# Substitutions in a nanobody directed at RsfS

The target was the bacterial ribosomal silencing factor RsfS.

Target sequence: MLPGILPGGITLQYSGVSVKIETEQKLEIVQRLLVAKKADEIEVIDLRGRTLIADYFVVCSGTSNTHIKAIADGLIAEGKDEGLKKDRVEGYAQACWVLVDYGDVVVHIFAREEREYYDIESLWKATVAKLEIRE

Starting nanobody, numbered sequentially rather than by an antibody scheme: EVKLVESGGGLVQPGGSLRLSCAASGSTSITNDMGWYRQTPGKQRDLVADIILGVFIRYGDSVKGRFTISRDNTKNTVYLQMNSLKPEDTAVYYCYGKWFGRGRYWGQGTQVTVSS

Predicted structure:
Amino acid sequence: MLPGILPGGITLQYSGVSVKIETEQKLEIVQRLLVAKKADEIEVIDLRGRTLIADYFVVCSGTSNTHIKAIADGLIAEGKDEGLKKDRVEGYAQACWVLVDYGDVVVHIFAREEREYYDIESLWKATVAKLEIRE
Amino acid sequence: EVKLVESGGGLVQPGGSLRLSCAASGSTSITNDMGWYRQTPGKQRDLVADIILGVFIRYGDSVKGRFTISRDNTKNTVYLQMNSLKPEDTAVYYCYGKWFGRGRYWGQGTQVTVSS
Repeated sequence: MLPGILPGGITLQYSGVSVKIETEQKLEIVQRLLVAKKADEIEVIDLRGRTLIADYFVVCSGTSNTHIKAIADGLIAEGKDEGLKKDRVEGYAQACWVLVDYGDVVVHIFAREEREYYDIESLWKATVAKLEIRE
Repeated sequence: EVKLVESGGGLVQPGGSLRLSCAASGSTSITNDMGWYRQTPGKQRDLVADIILGVFIRYGDSVKGRFTISRDNTKNTVYLQMNSLKPEDTAVYYCYGKWFGRGRYWGQGTQVTVSS
């Protein structure tokens, strides 16, 4: 792998300092793995500049509890192989809504009923939580 | 088990302000729902304001422009700043939360009375 340009002081892997997965790369890995596990209705919600909770939500749907667990299992296992470090997983046992938290990227895997409850498109139009520093 | 503790209610004159606080304990999740509903005698609880999935803000129609919800994730506390209070804002205000895998929780409520 060739060394890249160091925009804003970001250090590349083989320059002798540790390198972490950038948010955009993390997002690409997550999306690709969700597609590979046949997750439905994959949507990326860009939260940058609007909240401190995450940079992106990635929302998708599974067709059954078994499928939702398979998506989560595949994402976690194969994501780890590609360098993703998960902070937490919620809701795996019930598999009606599973959250996989990678810090700046948070993945939501919904059953249809839970997806309909949140109505993601309408929520995206809602006011994002006020950031203290923006006012 | 999650517990919700409200504070900041009281008596205030029309046009006045109050700030409500609700501290959550028993969970470290910040991608949950938290907010406020209110109830007057003989009526159902109505949405005042909430933060959904830790990110999206909703306001009830009657409080838009006058009330502001905010959250301090380090304290797991949600706040409701109530300005330009009217007599019709008189109600019991309930903190509400929904945590993934744990269901829904309500605080005990705090009385807000707007009267001259």

All structures and outcomes below were computed, and none was measured in an assay.

1. The first round introduced p.Phe56Trp into CDR2 of the starting binder, which had no reliable placement on the target. Binding was expected to be weaker than that of this first incumbent. The variant could not be placed with confidence either, so no contacts explained the decline.

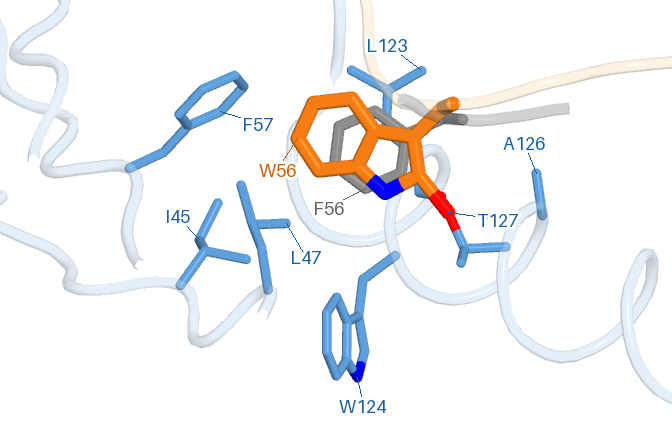
Binder p.Phe56Trp (old side chain gray, new orange) is shown with target Phe57, Leu123 and Trp124 (blue). Here and below, any dashes link polar atoms that lie close in one sampled model; a bond that most other predictions lack is treated as absent in the text.

2. The substitutions p.Phe56Tyr in CDR2 and p.Arg104Ile in CDR3 were made together, again at positions without known contacts. In silico, the pair lowered affinity. The binding mode remained uncertain, and the two effects could not be separated.

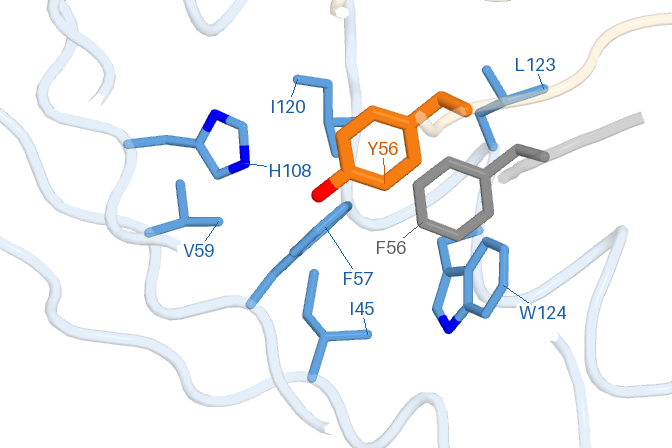
Binder p.Phe56Tyr is shown with target Ile45, Phe57 and Trp124.

3. This round combined p.Thr28Ile in CDR1 with p.Phe100Ala in CDR3, still in the unplaced starting binder. Predicted binding was greatly enhanced, and the variant became the incumbent. A credible pose emerged, with Ala100 against target Glu90 and Trp97 and Ile28 grazing target Arg88. Removing the phenyl ring may have let CDR3 settle against these strand residues, although neither substitution was tested alone.

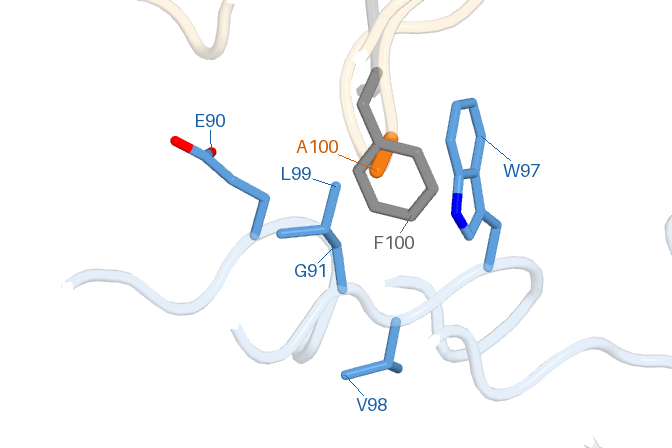
Binder p.Phe100Ala is shown with target Glu90, Trp97 and Leu99.

4. The substitutions p.Asp33Thr and p.Phe56Ala replaced a CDR1 aspartate that touched and hydrogen-bonded to target Tyr118, and a ring lying against target Phe57, Leu123 and Trp124. The modelled variant bound far more weakly than the incumbent. Thr33 had no stable partner, and Ala56 reached only target Leu123. The binder shifted, gaining a salt bridge from its Arg58 to target Asp119 but losing further packing on target Leu99 and Tyr118. Loss of the hydrogen bond, the aromatic packing or both probably outweighed that gain.

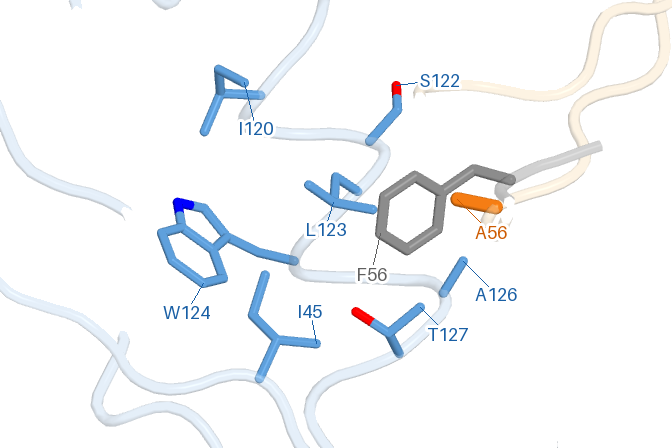
Binder p.Phe56Ala is shown with target Ile45, Leu123 and Trp124.

5. Next came p.Thr31Ile and p.Lys98Arg. In CDR1, Thr31 had rested on target Phe57 and Leu99, while in CDR3, Lys98 had formed a salt bridge with target Glu114 and touched target Tyr118. With both substitutions, the binder's hold was predicted to tighten, and they were carried forward. Ile31 lay among target Ile53, Leu99 and Val106, an aliphatic patch plausibly ill suited to a hydroxyl. Arg98 kept the salt bridge and added packing on target Trp97 and a hydrogen bond to target Tyr118, as its broad, flat guanidinium group allows. Either change could have supplied the gain.

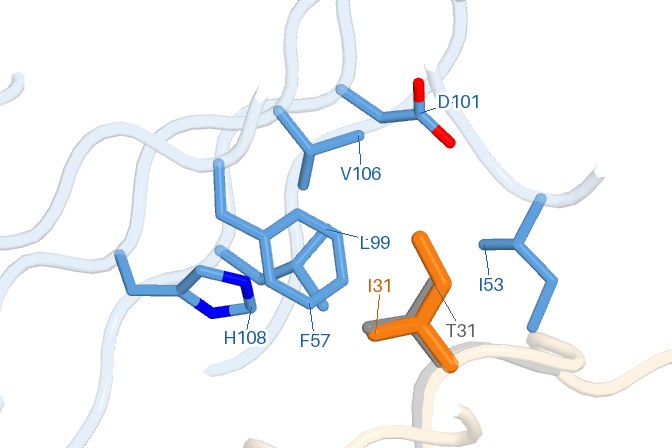
Binder p.Thr31Ile is shown with target Ile53, Leu99 and Val106.

6. The substitution p.Gly101Arg altered a CDR3 glycine that had only brushed target Gly91 and Gln94. Computed affinity declined steeply. The pose moved, Arg101 made only glancing contact with target Asp87, and binder Leu53 left target Tyr118. The long cationic side chain seemed incompatible with the earlier arrangement, though the contacts did not show why.

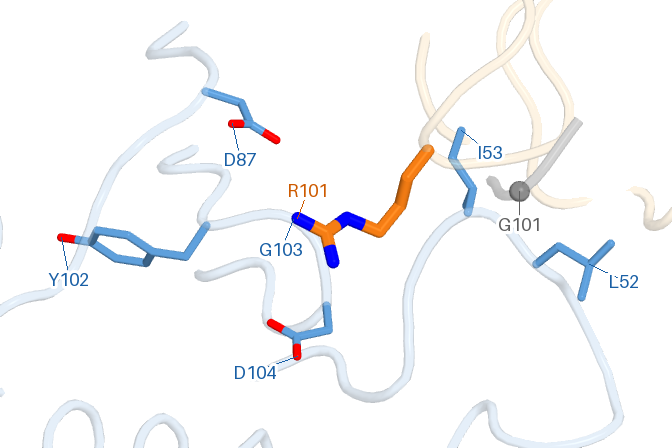
Binder p.Gly101Arg is shown near target Asp87 and Tyr102, with the old binder superimposed on the new pose.

7. This round paired p.Arg98Tyr with the reversion p.Ala100Phe. Arg98 had engaged target Trp97, Glu114 and Tyr118, and Ala100 had met target Glu90 and Trp97. Binding was expected to be much weaker than the incumbent's. Tyr98 retained only target Trp97, while Phe100 additionally reached target Leu99. The binder shifted, and its CDR2 lost packing on target Tyr118 and Leu123. The missing salt bridge and the restored bulk were both plausible causes.

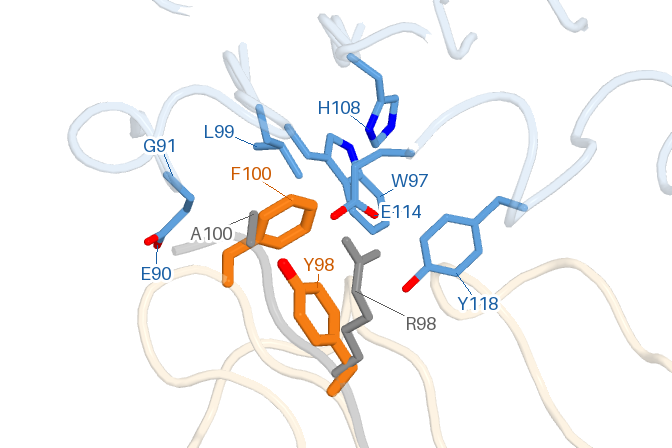
Binder p.Arg98Tyr and p.Ala100Phe are shown with target Glu90, Trp97, Glu114 and Tyr118.

8. The single substitution p.Ile52Leu changed a CDR2 residue in contact with target Tyr118 and Leu123. In silico, it raised affinity, and the variant became the incumbent. Leu52 touched only target Tyr118, so added contact was not the explanation. Moving the branch point away from the backbone may have eased the fit against that ring.

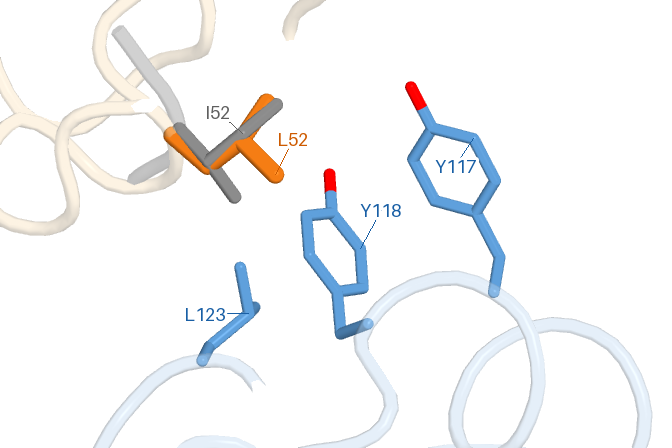
Binder p.Ile52Leu is shown with target Tyr117, Tyr118 and Leu123.

9. The substitutions p.Ile31Tyr and p.Leu53Val were combined. Ile31 had occupied the target's aliphatic patch, and Leu53 in CDR2 had lain against target Phe57, Trp97 and Tyr118. Predicted binding was diminished. Tyr31 kept the patch, extended to target Ala54 and Phe57, and hydrogen-bonded to the backbone of target Ile53, but the shorter Val53 lost target Trp97. Poorer filling of this aromatic cluster may have outweighed the tyrosine's new contacts.

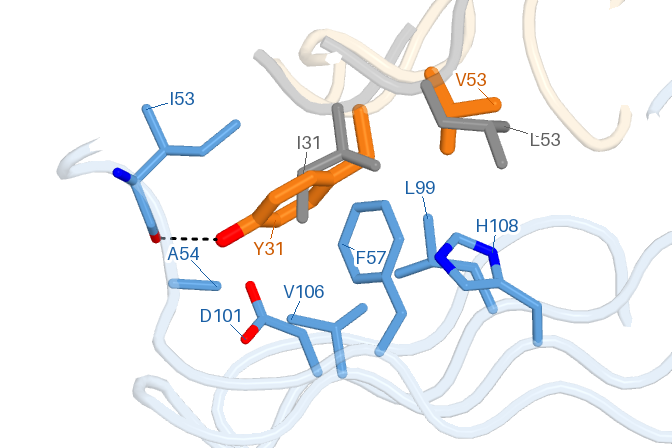
Binder p.Ile31Tyr and p.Leu53Val are shown with target Ile53, Phe57, Leu99 and Val106.

10. Two conservative substitutions followed, p.Ile31Leu in the same aliphatic patch and p.Arg58Lys at a CDR2 residue resting on target Leu123. The modelled variant bound far more weakly than the incumbent. Leu31 kept its partners and added target Phe57, whereas Lys58 made no lasting contact. Arginine's longer reach may have mattered, but a poorer fit of leucine could not be excluded.

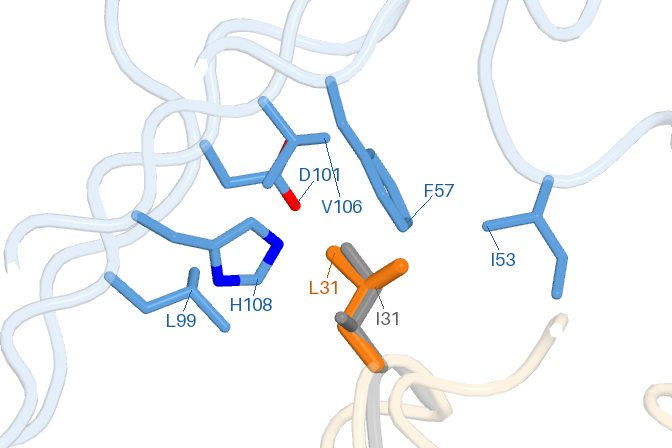
Binder p.Ile31Leu is shown with target Ile53, Phe57, Leu99 and Val106.

11. The substitution p.Phe56Tyr was now tested alone, at a ring that contacted target Ile45, Phe57, Leu123 and Trp124. The binder's grip was predicted to stay about the same, and the incumbent was retained. Tyr56 kept only target Leu123, but binder Val55 gained target Trp124, which perhaps compensated.

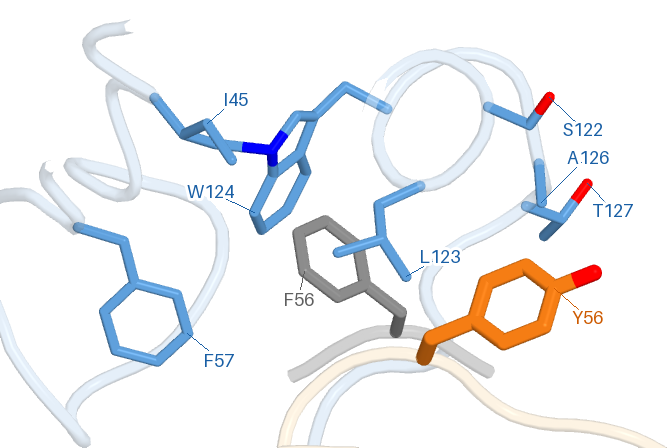
Binder p.Phe56Tyr is shown with target Ile45, Phe57, Leu123 and Trp124.

12. This round joined p.Ile30Phe, at a CDR1 residue that skimmed target Ile53, with p.Leu53Ile in the target's aromatic cluster. Computed affinity fell sharply. Both new residues kept their predecessors' partners, and binder Ile31 gained target Phe57, so the contacts did not account for the loss. Branching next to the backbone at binder position 53, shared with the earlier valine, was one possible cause.

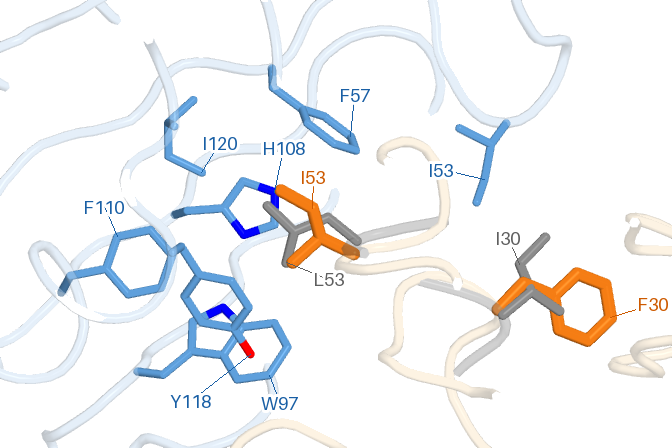
Binder p.Leu53Ile and p.Ile30Phe are shown with target Ile53, Phe57, Trp97 and Tyr118.

13. The substitutions p.Tyr96Val and p.Gly101Glu affected CDR3 residues in marginal contact with the target, the first at its Tyr117 and the second at its Gly91 and Gln94. Binding was expected to be on par with that of the incumbent, which stayed in place. Val96 had no steady partner, while Glu101 lay against target Glu90 and hydrogen-bonded to the backbone of target Gly91. Elsewhere, the binder gained hydrogen bonds to target Tyr117 and Tyr118 and packing on target Lys130. Position 101 could evidently carry a side chain, but the cost of taking polar groups out of water may have offset the new bonds.

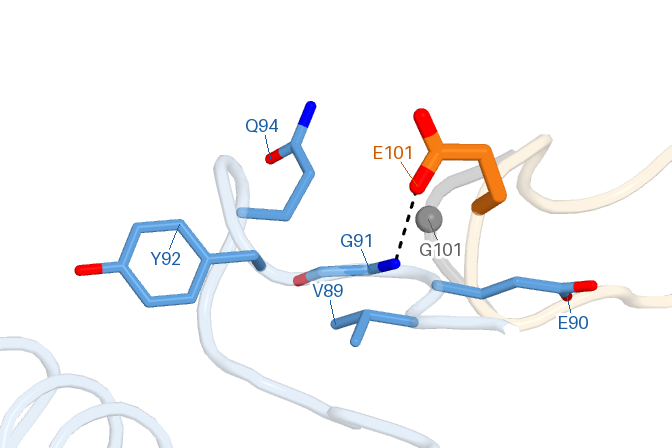
Binder p.Gly101Glu is shown with target Glu90, Gly91 and Gln94.

14. The pair p.Phe56Leu and p.Arg58Val replaced the ring adjoining target Ile45, Phe57, Leu123 and Trp124 and the arginine resting on target Leu123. In silico, affinity was greatly lowered. The pose shifted, Leu56 retained only target Leu123, and Val58 lost steady contact. Since tyrosine at position 56 had shed the same partners without penalty, the likelier causes were the loss of aromatic bulk or of Arg58.

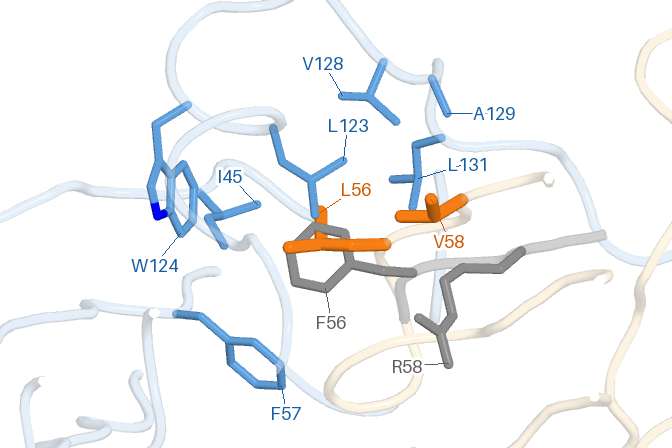
Binder p.Phe56Leu and p.Arg58Val are shown with target Phe57, Leu123 and Trp124.

15. The substitutions p.Leu53Ser and p.Arg58Leu removed the leucine from the target's aromatic cluster and the arginine from target Leu123. Predicted binding was severely diminished. No dependable pose remained. A small polar serine would probably leave the cluster unfilled, although the arginine's loss may also have contributed.

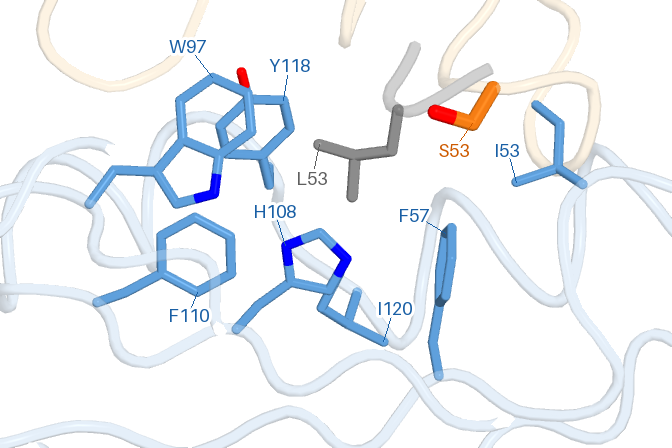
Binder p.Leu53Ser is shown with target Phe57, Trp97 and Tyr118, with the variant superimposed on the earlier design's pose.

16. This round coupled p.Leu53Asp, again in the aromatic cluster, with p.Arg98Val, at a residue that by then bridged to target Glu114 and lay against target Tyr117. The variant was modelled to bind far more weakly than the incumbent. It could not be placed reliably. Burying a carboxylate among aromatic rings and removing a salt bridge were both likely to be costly.

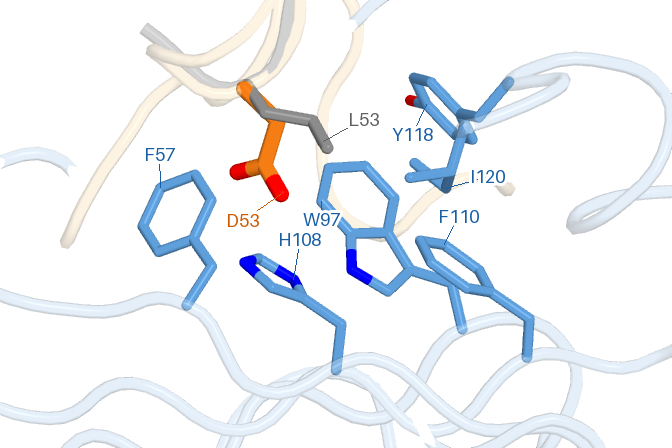
Binder p.Leu53Asp is shown with target Phe57, Trp97 and Tyr118, with the variant overlaid on the earlier design's pose.

17. The substitutions p.Val55Leu and p.Ala100Asn enlarged a CDR2 valine touching target Leu47 and Phe57 and the alanine beside target Glu90 and Trp97. The binder's hold was predicted to loosen greatly. Both kept their partners, with Leu55 adding target Thr51 and Asn100 a hydrogen bond to the backbone of target Trp97. These contacts did not explain the decline, though crowding at either position was conceivable.

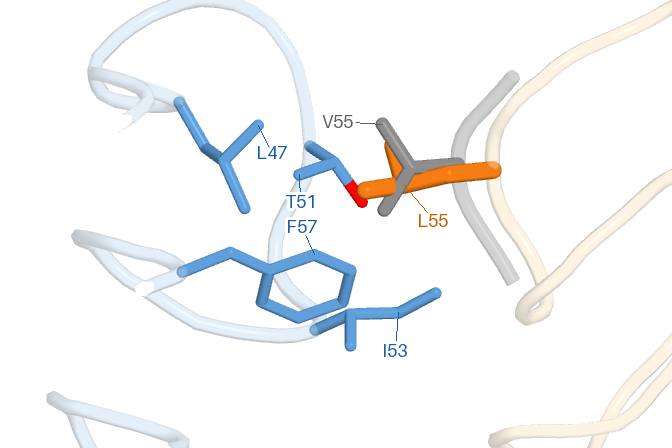
Binder p.Val55Leu is shown with target Leu47, Thr51 and Phe57.

18. The substitution p.Leu52Trp replaced the leucine resting on target Tyr118. Computed affinity declined steeply. Trp52 additionally reached target Ile120 and Leu123, but the pose moved, bringing binder Phe56 against target Leu47. The indole was probably too large to fit without displacing the binder.

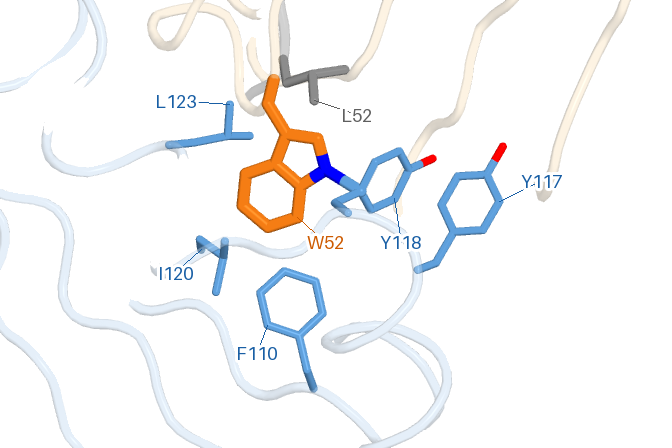
Binder p.Leu52Trp is shown with target Tyr118, Ile120 and Leu123.

The best design overall was the incumbent from round 8, carrying p.Thr28Ile, p.Thr31Ile, p.Ile52Leu, p.Lys98Arg and p.Phe100Ala. It had a confidently modelled interface and was predicted to bind far better than the starting nanobody.

Final sequence: EVKLVESGGGLVQPGGSLRLSCAASGSISIINDMGWYRQTPGKQRDLVADILLGVFIRYGDSVKGRFTISRDNTKNTVYLQMNSLKPEDTAVYYCYGRWAGRGRYWGQGTQVTVSS

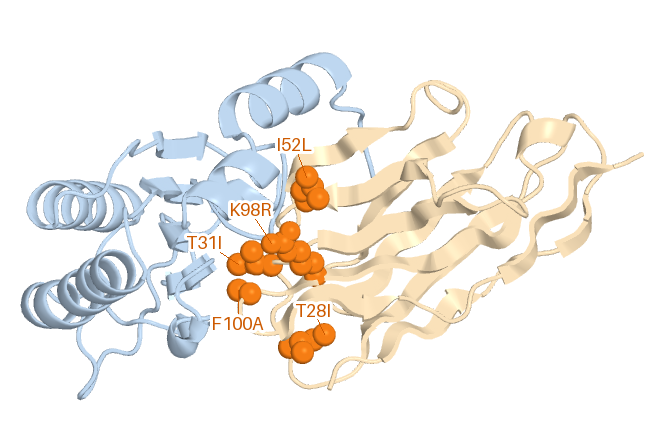
The final complex is shown with the target pale blue, the binder pale orange and the side chains that differ from the start as orange spheres.

The predictions favored a binder that covered the target's hydrophobic strand and helix residues with closely fitted side chains. In CDR2, they favored leucine at 52 against target Tyr118, leucine at 53 among target Phe57, Trp97 and Tyr118, valine at 55 beside target Leu47, phenylalanine or tyrosine at 56, and arginine at 58, the last two adjoining target Leu123. In CDR1, Ile31 suited target Ile53, Leu99 and Val106, while Asp33 hydrogen-bonded to target Tyr118. In CDR3, the preferred arrangement was Arg98 paired with target Glu114 and a small Ala100 against target Glu90 and Trp97.

Among binder substitutions tested alone, the predictions argued most strongly against tryptophan at 52 and arginine at 101. With less certainty, because the changes came in pairs, they also disfavored polar or β-branched residues at 53, non-aromatic residues at 56, larger residues at 55 or 100, and replacement of Ile31, Asp33, Arg58 or Arg98. Additional contacts often accompanied weaker predicted binding, so fit appeared to matter more than the extent of contact.